A minibinder against an allophanate hydrolase C-terminal domain-containing protein

A surface that mixes hydrophobic side chains, exposed backbone and charges of both signs asks a binder to bury nonpolar groups without stranding the polar ones beside them. Such was the site on this target, an allophanate hydrolase C-terminal domain-containing protein from Pseudonocardiales. All structures and effects on binding were predicted by a model, not measured in a laboratory.

Target sequence: MFLNGTAMAGGADHHLAGGAPCLASTTTAKRYRFHAVGGAYPALEDVGADQGAAVQGEVYELSYEQLRDVLLPGEPAGLELGVIELADGTGSLAMILRRPHPDRPELTDISDLASWRAYRERS

Starting binder, 92 residues: SEEDESDEEVIARLRRELRRSVREARNDEERLAALIIYFLRLQKRVGLPFTFEDAKALVDLFNRYRERGYPPERLQDIVVEAFFESQRRRRQ

A model of the two together, with the target as the first chain:
Amino acid sequence: MFLNGTAMAGGADHHLAGGAPCLASTTTAKRYRFHAVGGAYPALEDVGADQGAAVQGEVYELSYEQLRDVLLPGEPAGLELGVIELADGTGSLAMILRRPHPDRPELTDISDLASWRAYRERS
Amino acid sequence: SEEDESDEEVIARLRRELRRSVREARNDEERLAALIIYFLRLQKRVGLPFTFEDAKALVDLFNRYRERGYPPERLQDIVVEAFFESQRRRRQ
């Protein structure tokens, strides 16, 4: 599963990865806008092949049970489970921007940084 | 042992695990997760291709058949079969 926010290594929520092995530190394909949702968590938006940024993240090998019982219950309502394109063209599970969002939170486009860590360090 | 299993035996075992996960799932998001993980495990264990385009196609099939109101276990079987049929047509 591709993690791009607070659950990455060194992040406040990294315990949600449950000790699962990190397979790679990599990017998405150049397909996404990257948002800070209410300044609290990041979200990916698919805008089509070559129409977006390559977003920094980490790939973890989660079991179905870890995803179902640990990660999904802890995700904010502004995200939903989906699939994303990694830089090598393979697919990965990820939490992505939910549309429409029931509360309509403020989105700040941070695609020029394309990194949650960089955003947090500048903020 | 998993090292002694044929590809057919791996596929059958992982399909049984998928059906169990679908029975235990509490919502459609958990069922979709189980389905995607099934194909990711097939790619890892038996080399079945599963690109981003394949994953998007699978999600689209899941959503279309879900809207038809099939029971969860039948939904998963129908989606898996439709996905394989779709892949055969694309690779002709």
């Amino acid at each position: 599963m591709f993690l791009n926010g607070t659950a990455m290594a060194g992040g406040a929520d990294h315990h949600l990865a449950g000790g699962a092995p990190c397979l790679a530190s990599t990017t998405t394909a150049k397909r996404y806008r990257f948002h800070a949702v209410g300044g609290a968590y990041p979200a990916l938006e698919d805008v089509g092949a070559d129409q977006g940024a390559a977003v920094q993240g980490e790939v973890y090998e989660l079991s179905y049970e870890q995803l179902r019982d640990v990660l999904l219950p802890g995700e904010p309502a502004g995200l939903e489970l989906g699939v994303i394109e990694l830089a090598d063209g393979t697919g990965s599970l990820a939490m992505i921007l939910r549309r429409p969002h029931p509360d309509r939170p403020e989105l700040t486009d941070i695609s020029d940084l394309a990194s949650w860590r960089a955003y947090r360090e500048r903020s | 042992s998993e090292e002694d299993e044929s590809d057919e035996e791996v596929i059958a075992r992982l399909r049984r695990e998928l059906r169990r996960s679908v029975r235990e799932a509490r919502n459609d998001e958990e069922r979709l997760a189980a389905l995607i993980i099934y194909f990711l495990r097939l790619q890892k264990r038996v080399g079945l291709p599963f690109t981003f385009e394949d994953a998007k196609a699978l999600v689209d099939l899941f959503n279309r058949y879900r809207e038809r109101g099939y029971p969860p276990e039948r939904l998963q079987d129908i989606v898996v079969e439709a996905f394989f049929e779709s892949q055969r047509r694309r690779r002709q």

Initially, the binder's second helix lay against target Tyr64, Leu81, Val83 and Leu93, while its third helix met the target strand around Val83. Each step mutated the running best and was compared with it. Mutations always refer to the binder.

Step 1, I37Y/F50Q/F52K, ranked worse than the start. Binder Ile37 had rested on target Tyr64 and Leu93, and binder Phe52 had covered target Arg31, Val83, Ile84 and Glu85 while forming a backbone hydrogen bond with Gly89. The binder now sat differently: its Tyr37 and Gln50 found no lasting partners, and its Lys52 only grazed target Asp88 and Gly89. Lost hydrophobic burial was a likely cause.

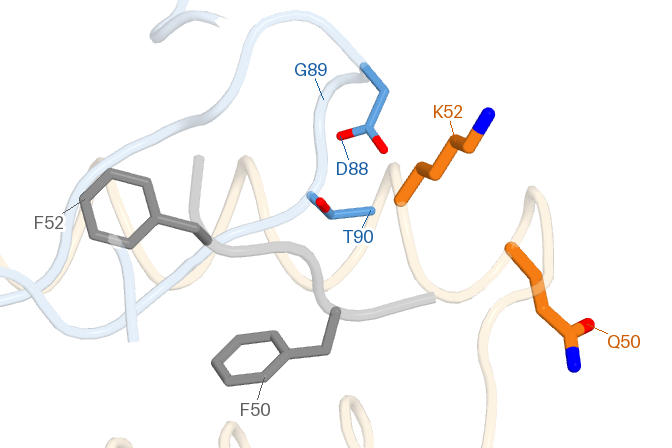
F52K and F50Q near target Asp88, Gly89 and Thr90, with the old binder laid onto the new pose, old side chains gray, new ones orange and target residues blue. Throughout, dashed lines are the polar contacts of just the one model drawn; the text goes by what most predictions agree on, which may be fewer bonds.

In step 2, E29W/A33Y made predicted affinity far lower. Binder Glu29 had touched target Leu72 and hydrogen-bonded to the Leu81 backbone, while binder Ala33 sat against target Tyr64. The mutant could not be placed reliably, so crowding by the larger rings remained a conjecture.

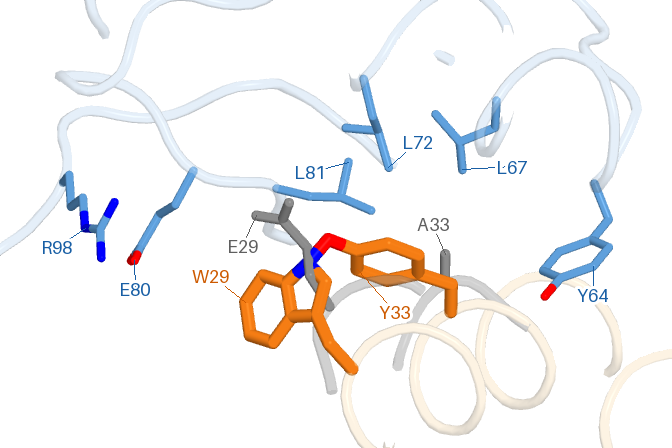
A33Y and E29W with target Tyr64, Leu67, Leu72 and Leu81.

Step 3, K56R/N63R/Q76M, left the ranking about the same. Binder Lys56 had only brushed target Asp46 and Val83, and its replacement lay near the like charge of target Arg31. Binder positions 63 and 76 had no stable contact before or after, and the mutations were not kept.

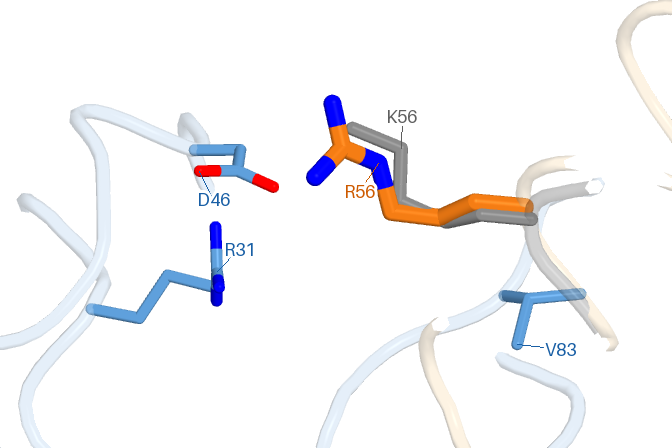
K56R with target Arg31, Asp46 and Val83.

With I37L/F52K, step 4 ranked far worse. Binder Leu37 retained target Tyr64 but not Leu93. Binder Lys52 formed a salt bridge with target Asp46, yet also approached the positive Arg31, apparently a poor exchange for aromatic packing. Farther away, binder Glu29 lost its hold on target Leu81.

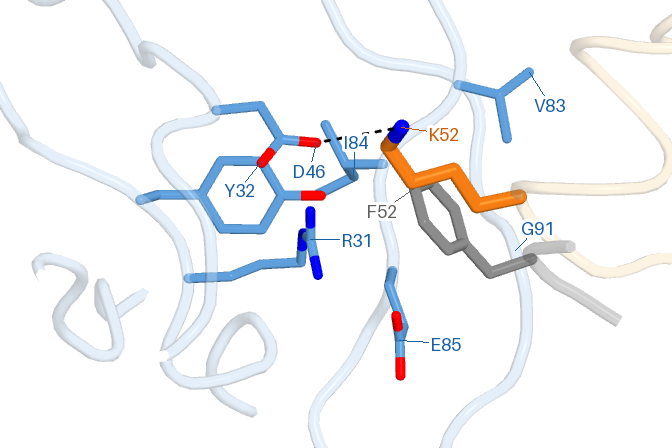
F52K with target Arg31, Asp46, Val83 and Glu85.

Predicted affinity was far lower for E29I/T51H/K56D in step 5, and no dependable pose emerged. Binder Thr51 and Lys56 had been marginal contacts, whereas binder Glu29 had bonded to the backbone of target Leu81. An isoleucine side chain cannot form hydrogen bonds, which may have contributed.

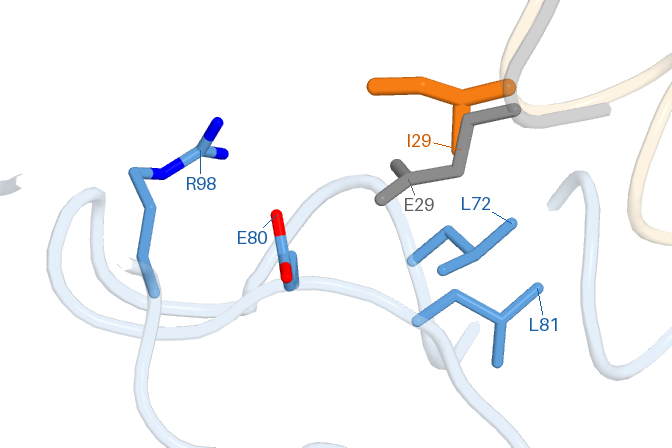
E29I with target Leu72, Glu80, Leu81 and Arg98.

Step 6 introduced I37M/F52K and ranked far worse. Binder Met37 reached target Ser63, Tyr64 and Leu67 but left Leu93. Binder Lys52 again paired with target Asp46 beside Arg31, and binder Glu29 again let go of target Leu81. The resemblance to step 4 cast suspicion on the shared F52K.

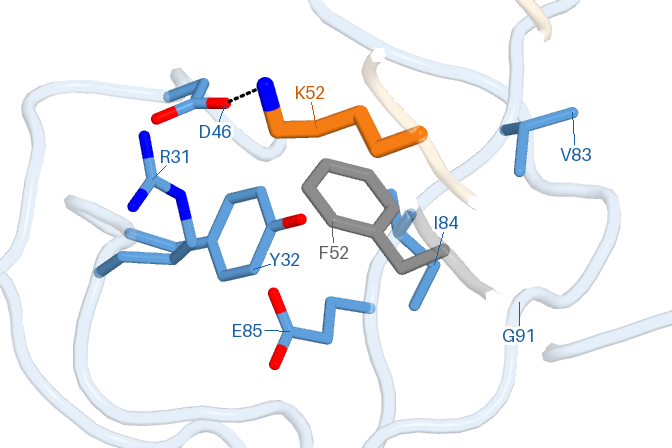
F52K with target Arg31, Tyr32, Asp46 and Ile84.

A34V/I36L, in step 7, ranked worse. Both positions kept their partners, binder Val34 on target Tyr64 and binder Leu36 on target Val83 and Leu93. However, Tyr64 lost its hydrogen bond with the backbone of binder Glu30 and its packing with binder Ala33, suggesting that the altered shapes disturbed the helix's close fit.

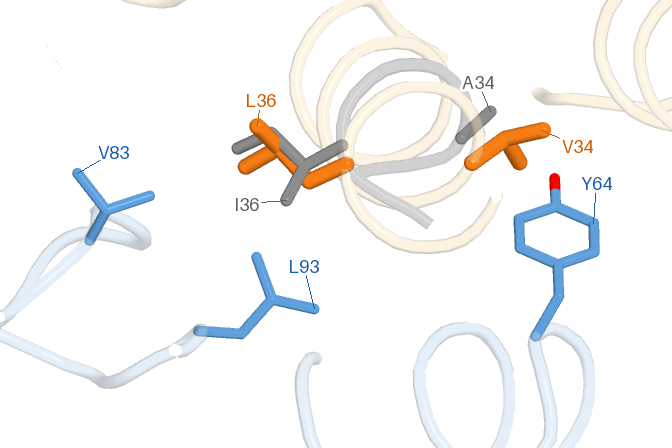
I36L and A34V with target Tyr64, Val83 and Leu93.

Step 8, K44R/N63R, gave higher predicted affinity and became the running best. Binder Arg44 preserved the lysine's salt bridge to target Glu61 and also packed against that residue, plausibly helped by its broad guanidinium group. Binder Phe50 gained a backbone hydrogen bond with target Gly91. Binder Arg63 had no persistent contact, but neither mutation was tested alone.

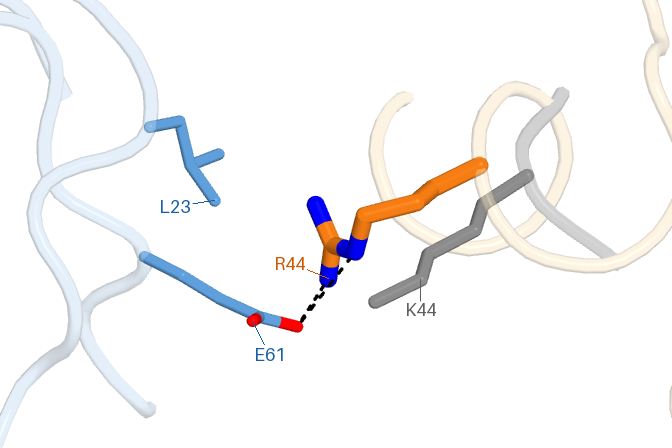
K44R with target Leu23 and Glu61.

In step 9, I37V/F52Q ranked far worse. The shorter binder Val37 reached target Tyr64 but no longer Leu93. Binder Gln52 traded the ring's packing for hydrogen bonds to target Tyr32 and Asp46, and binder Glu29 came away from target Leu81. Even without an added charge, polar contacts seemed unable to replace the nonpolar ones.

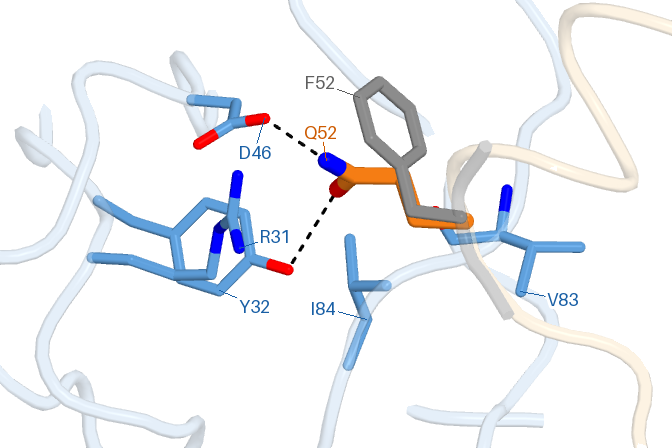
F52Q with target Arg31, Tyr32 and Asp46, the old binder laid onto the new pose.

Step 10 brought A34D/T51Q and far lower predicted affinity. Binder Asp34 left target Tyr64 for a salt bridge with Arg68, and binder Gln51 lost the threonine's light contacts. The binder shifted, separating its Ser21 from target Tyr64 and its Glu24 from target Arg68. A carboxylate was probably ill suited to the place alanine had occupied against the tyrosine.

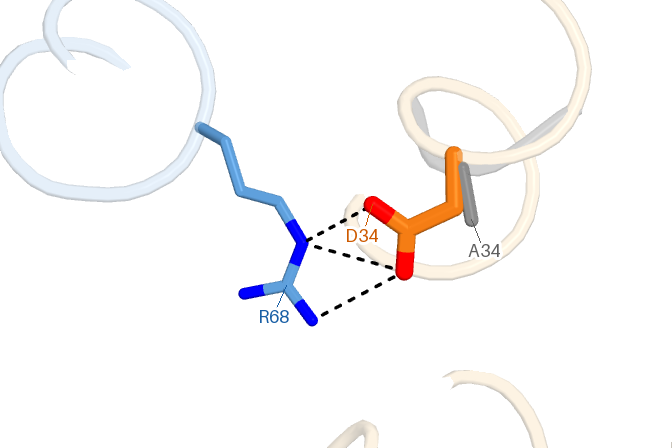
A34D with target Arg68, the old binder laid onto the new pose.

Predicted affinity was essentially unchanged by S21A/I37L/R74E in step 11, and the running best stood. Binder Ala21 still met target Tyr64, binder Leu37 held target Tyr64 and Leu93, and binder Glu74 had no regular partner. Leucine thus appeared tolerable at position 37, further implicating F52K in step 4.

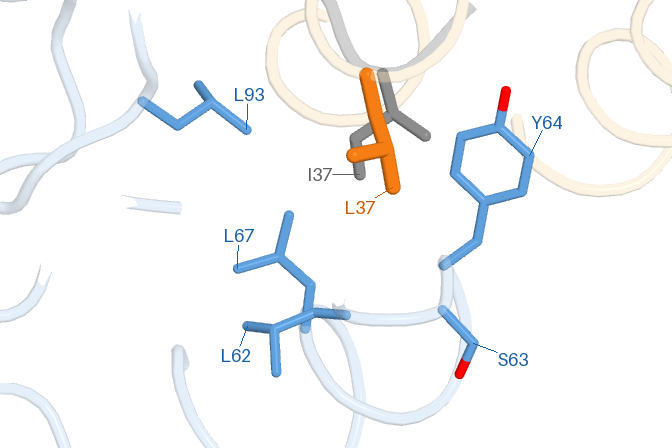
I37L with target Tyr64, Leu67 and Leu93.

Step 12, F50L/Q76M, ranked better and was carried forward. Binder Leu50 maintained the backbone bond to target Gly91, and binder Met76 made no lasting contact. Elsewhere, binder Lys56 settled on target Val83 and binder Arg63 bonded to the target Leu81 backbone, while binder Glu24 and Glu30 lost their polar links to target Arg68 and Tyr64, respectively. These mixed changes did not clearly explain the gain.

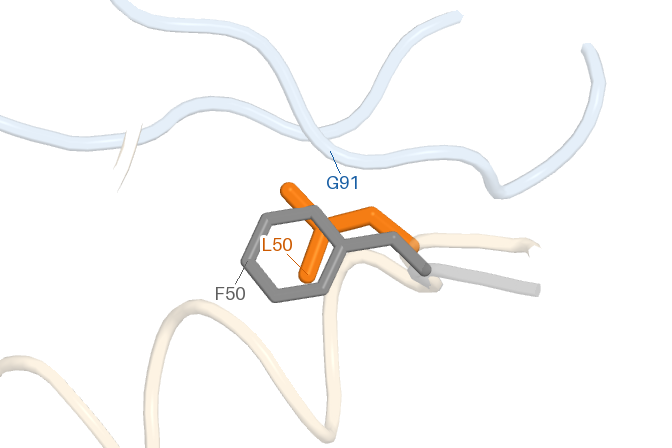
F50L with target Gly91.

For S21R/I37L/F52L in step 13, predicted affinity was lower. Binder Arg21 added a salt bridge to target Glu65, but binder Leu37 lost target Leu93, and binder Leu52 kept only target Glu85 among the ring's former partners. Hydrophobicity alone seemed insufficient at position 52, where a broad, flat side chain may have mattered.

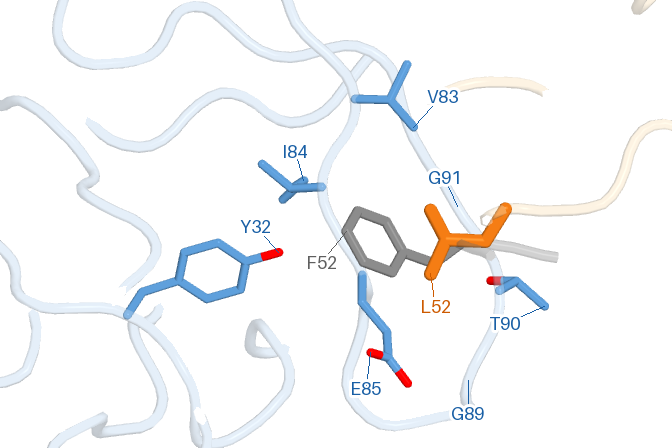
F52L with target Val83, Ile84, Glu85 and Gly89.

Step 14, E29D/F52Y, ranked about level with the running best and was not adopted. Binder Asp29 preserved the hydrogen bond to target Leu81 and added a salt bridge to Arg98. Binder Tyr52 still covered target Val83, Ile84 and Glu85, though it lost Arg31 and the Gly89 bond. Keeping a carboxylate and a ring apparently preserved the essential chemistry.

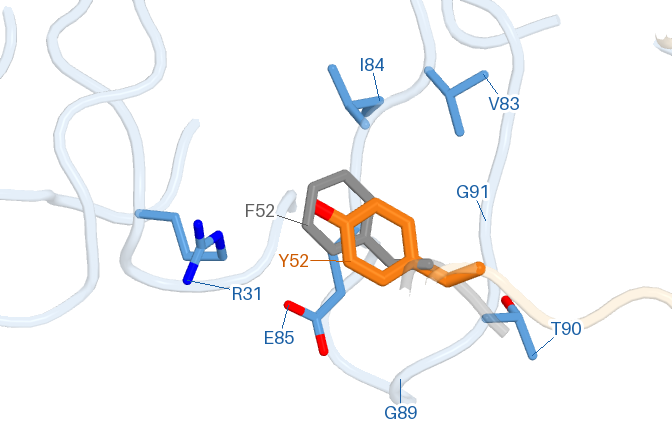
F52Y with target Arg31, Val83, Ile84 and Glu85.

A34E/I37T/L50V ranked far worse in step 15. Binder Glu34 hydrogen-bonded to target Tyr64, but binder Thr37 scarcely reached that residue and gave up target Leu67 and Leu93. Binder Val50 lost the backbone bond to target Gly91. A more polar helix face probably suited this hydrophobic patch poorly, although the loop mutation could also have contributed.

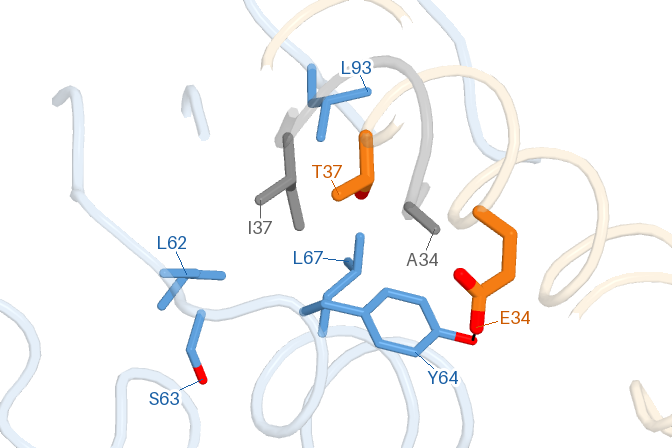
I37T and A34E with target Tyr64, Leu67 and Leu93.

In step 16, S6T/K56R/F62M gave higher predicted affinity and became the running best. Binder positions 6 and 62 had no stable target contact before or after. Binder Arg56 gave up packing on target Val83 and lay near the positive Arg31. Target Leu81 gained packing from binder Leu32 but lost its bond to binder Arg63. An adjustment within the binder was possible, but the contacts left the improvement unexplained.

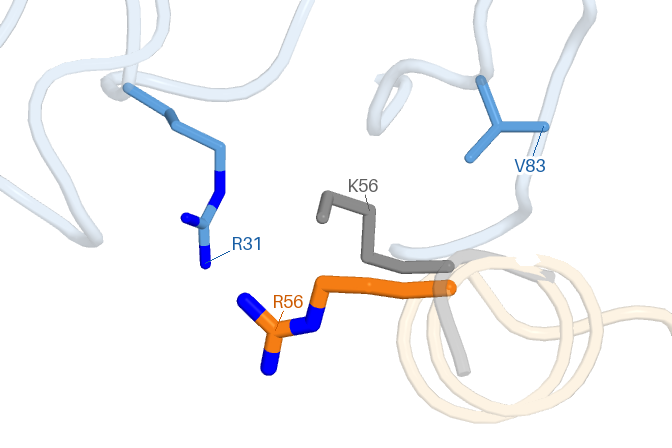
K56R with target Arg31 and Val83.

The best design overall carried S6T/K44R/F50L/K56R/F62M/N63R/Q76M, accumulated in steps 8, 12 and 16, and ranked far better than the start. Its interface was modelled with confidence.

Final sequence: SEEDETDEEVIARLRRELRRSVREARNDEERLAALIIYFLRLQRRVGLPLTFEDARALVDLMRRYRERGYPPERLMDIVVEAFFESQRRRRQ

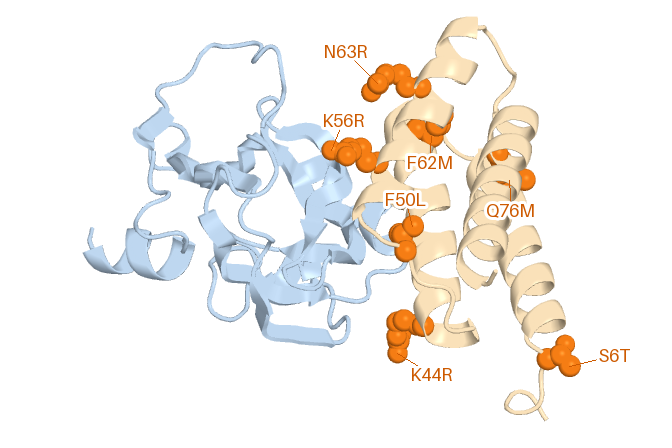
The whole final complex, with the target pale blue, the binder pale orange and side chains that differ from the start as orange spheres.

Because mutations always came in groups, preferences at single positions remained inferences. The predictions favored an aromatic ring at binder position 52, phenylalanine or tyrosine, spread over target Val83, Ile84 and Glu85, with binder Ile36, Ala55 and Val59 also covering Val83. Against target Tyr64, they favored small alanines at binder positions 33 and 34, and an isoleucine or leucine at 37 that also reached target Leu93. Around this core, they favored a carboxylate at binder position 29 for the target Leu81 backbone, arginine at 44 for target Glu61, and leucine at 50 with its backbone paired to target Gly91.

The predictions disfavored designs with lysine, glutamine or leucine at binder position 52, larger side chains at 33 or 34, tyrosine or smaller side chains at 37, or hydrophobic replacements at 29. New salt bridges and hydrogen bonds generally did not rescue predicted affinity when the central nonpolar packing was lost.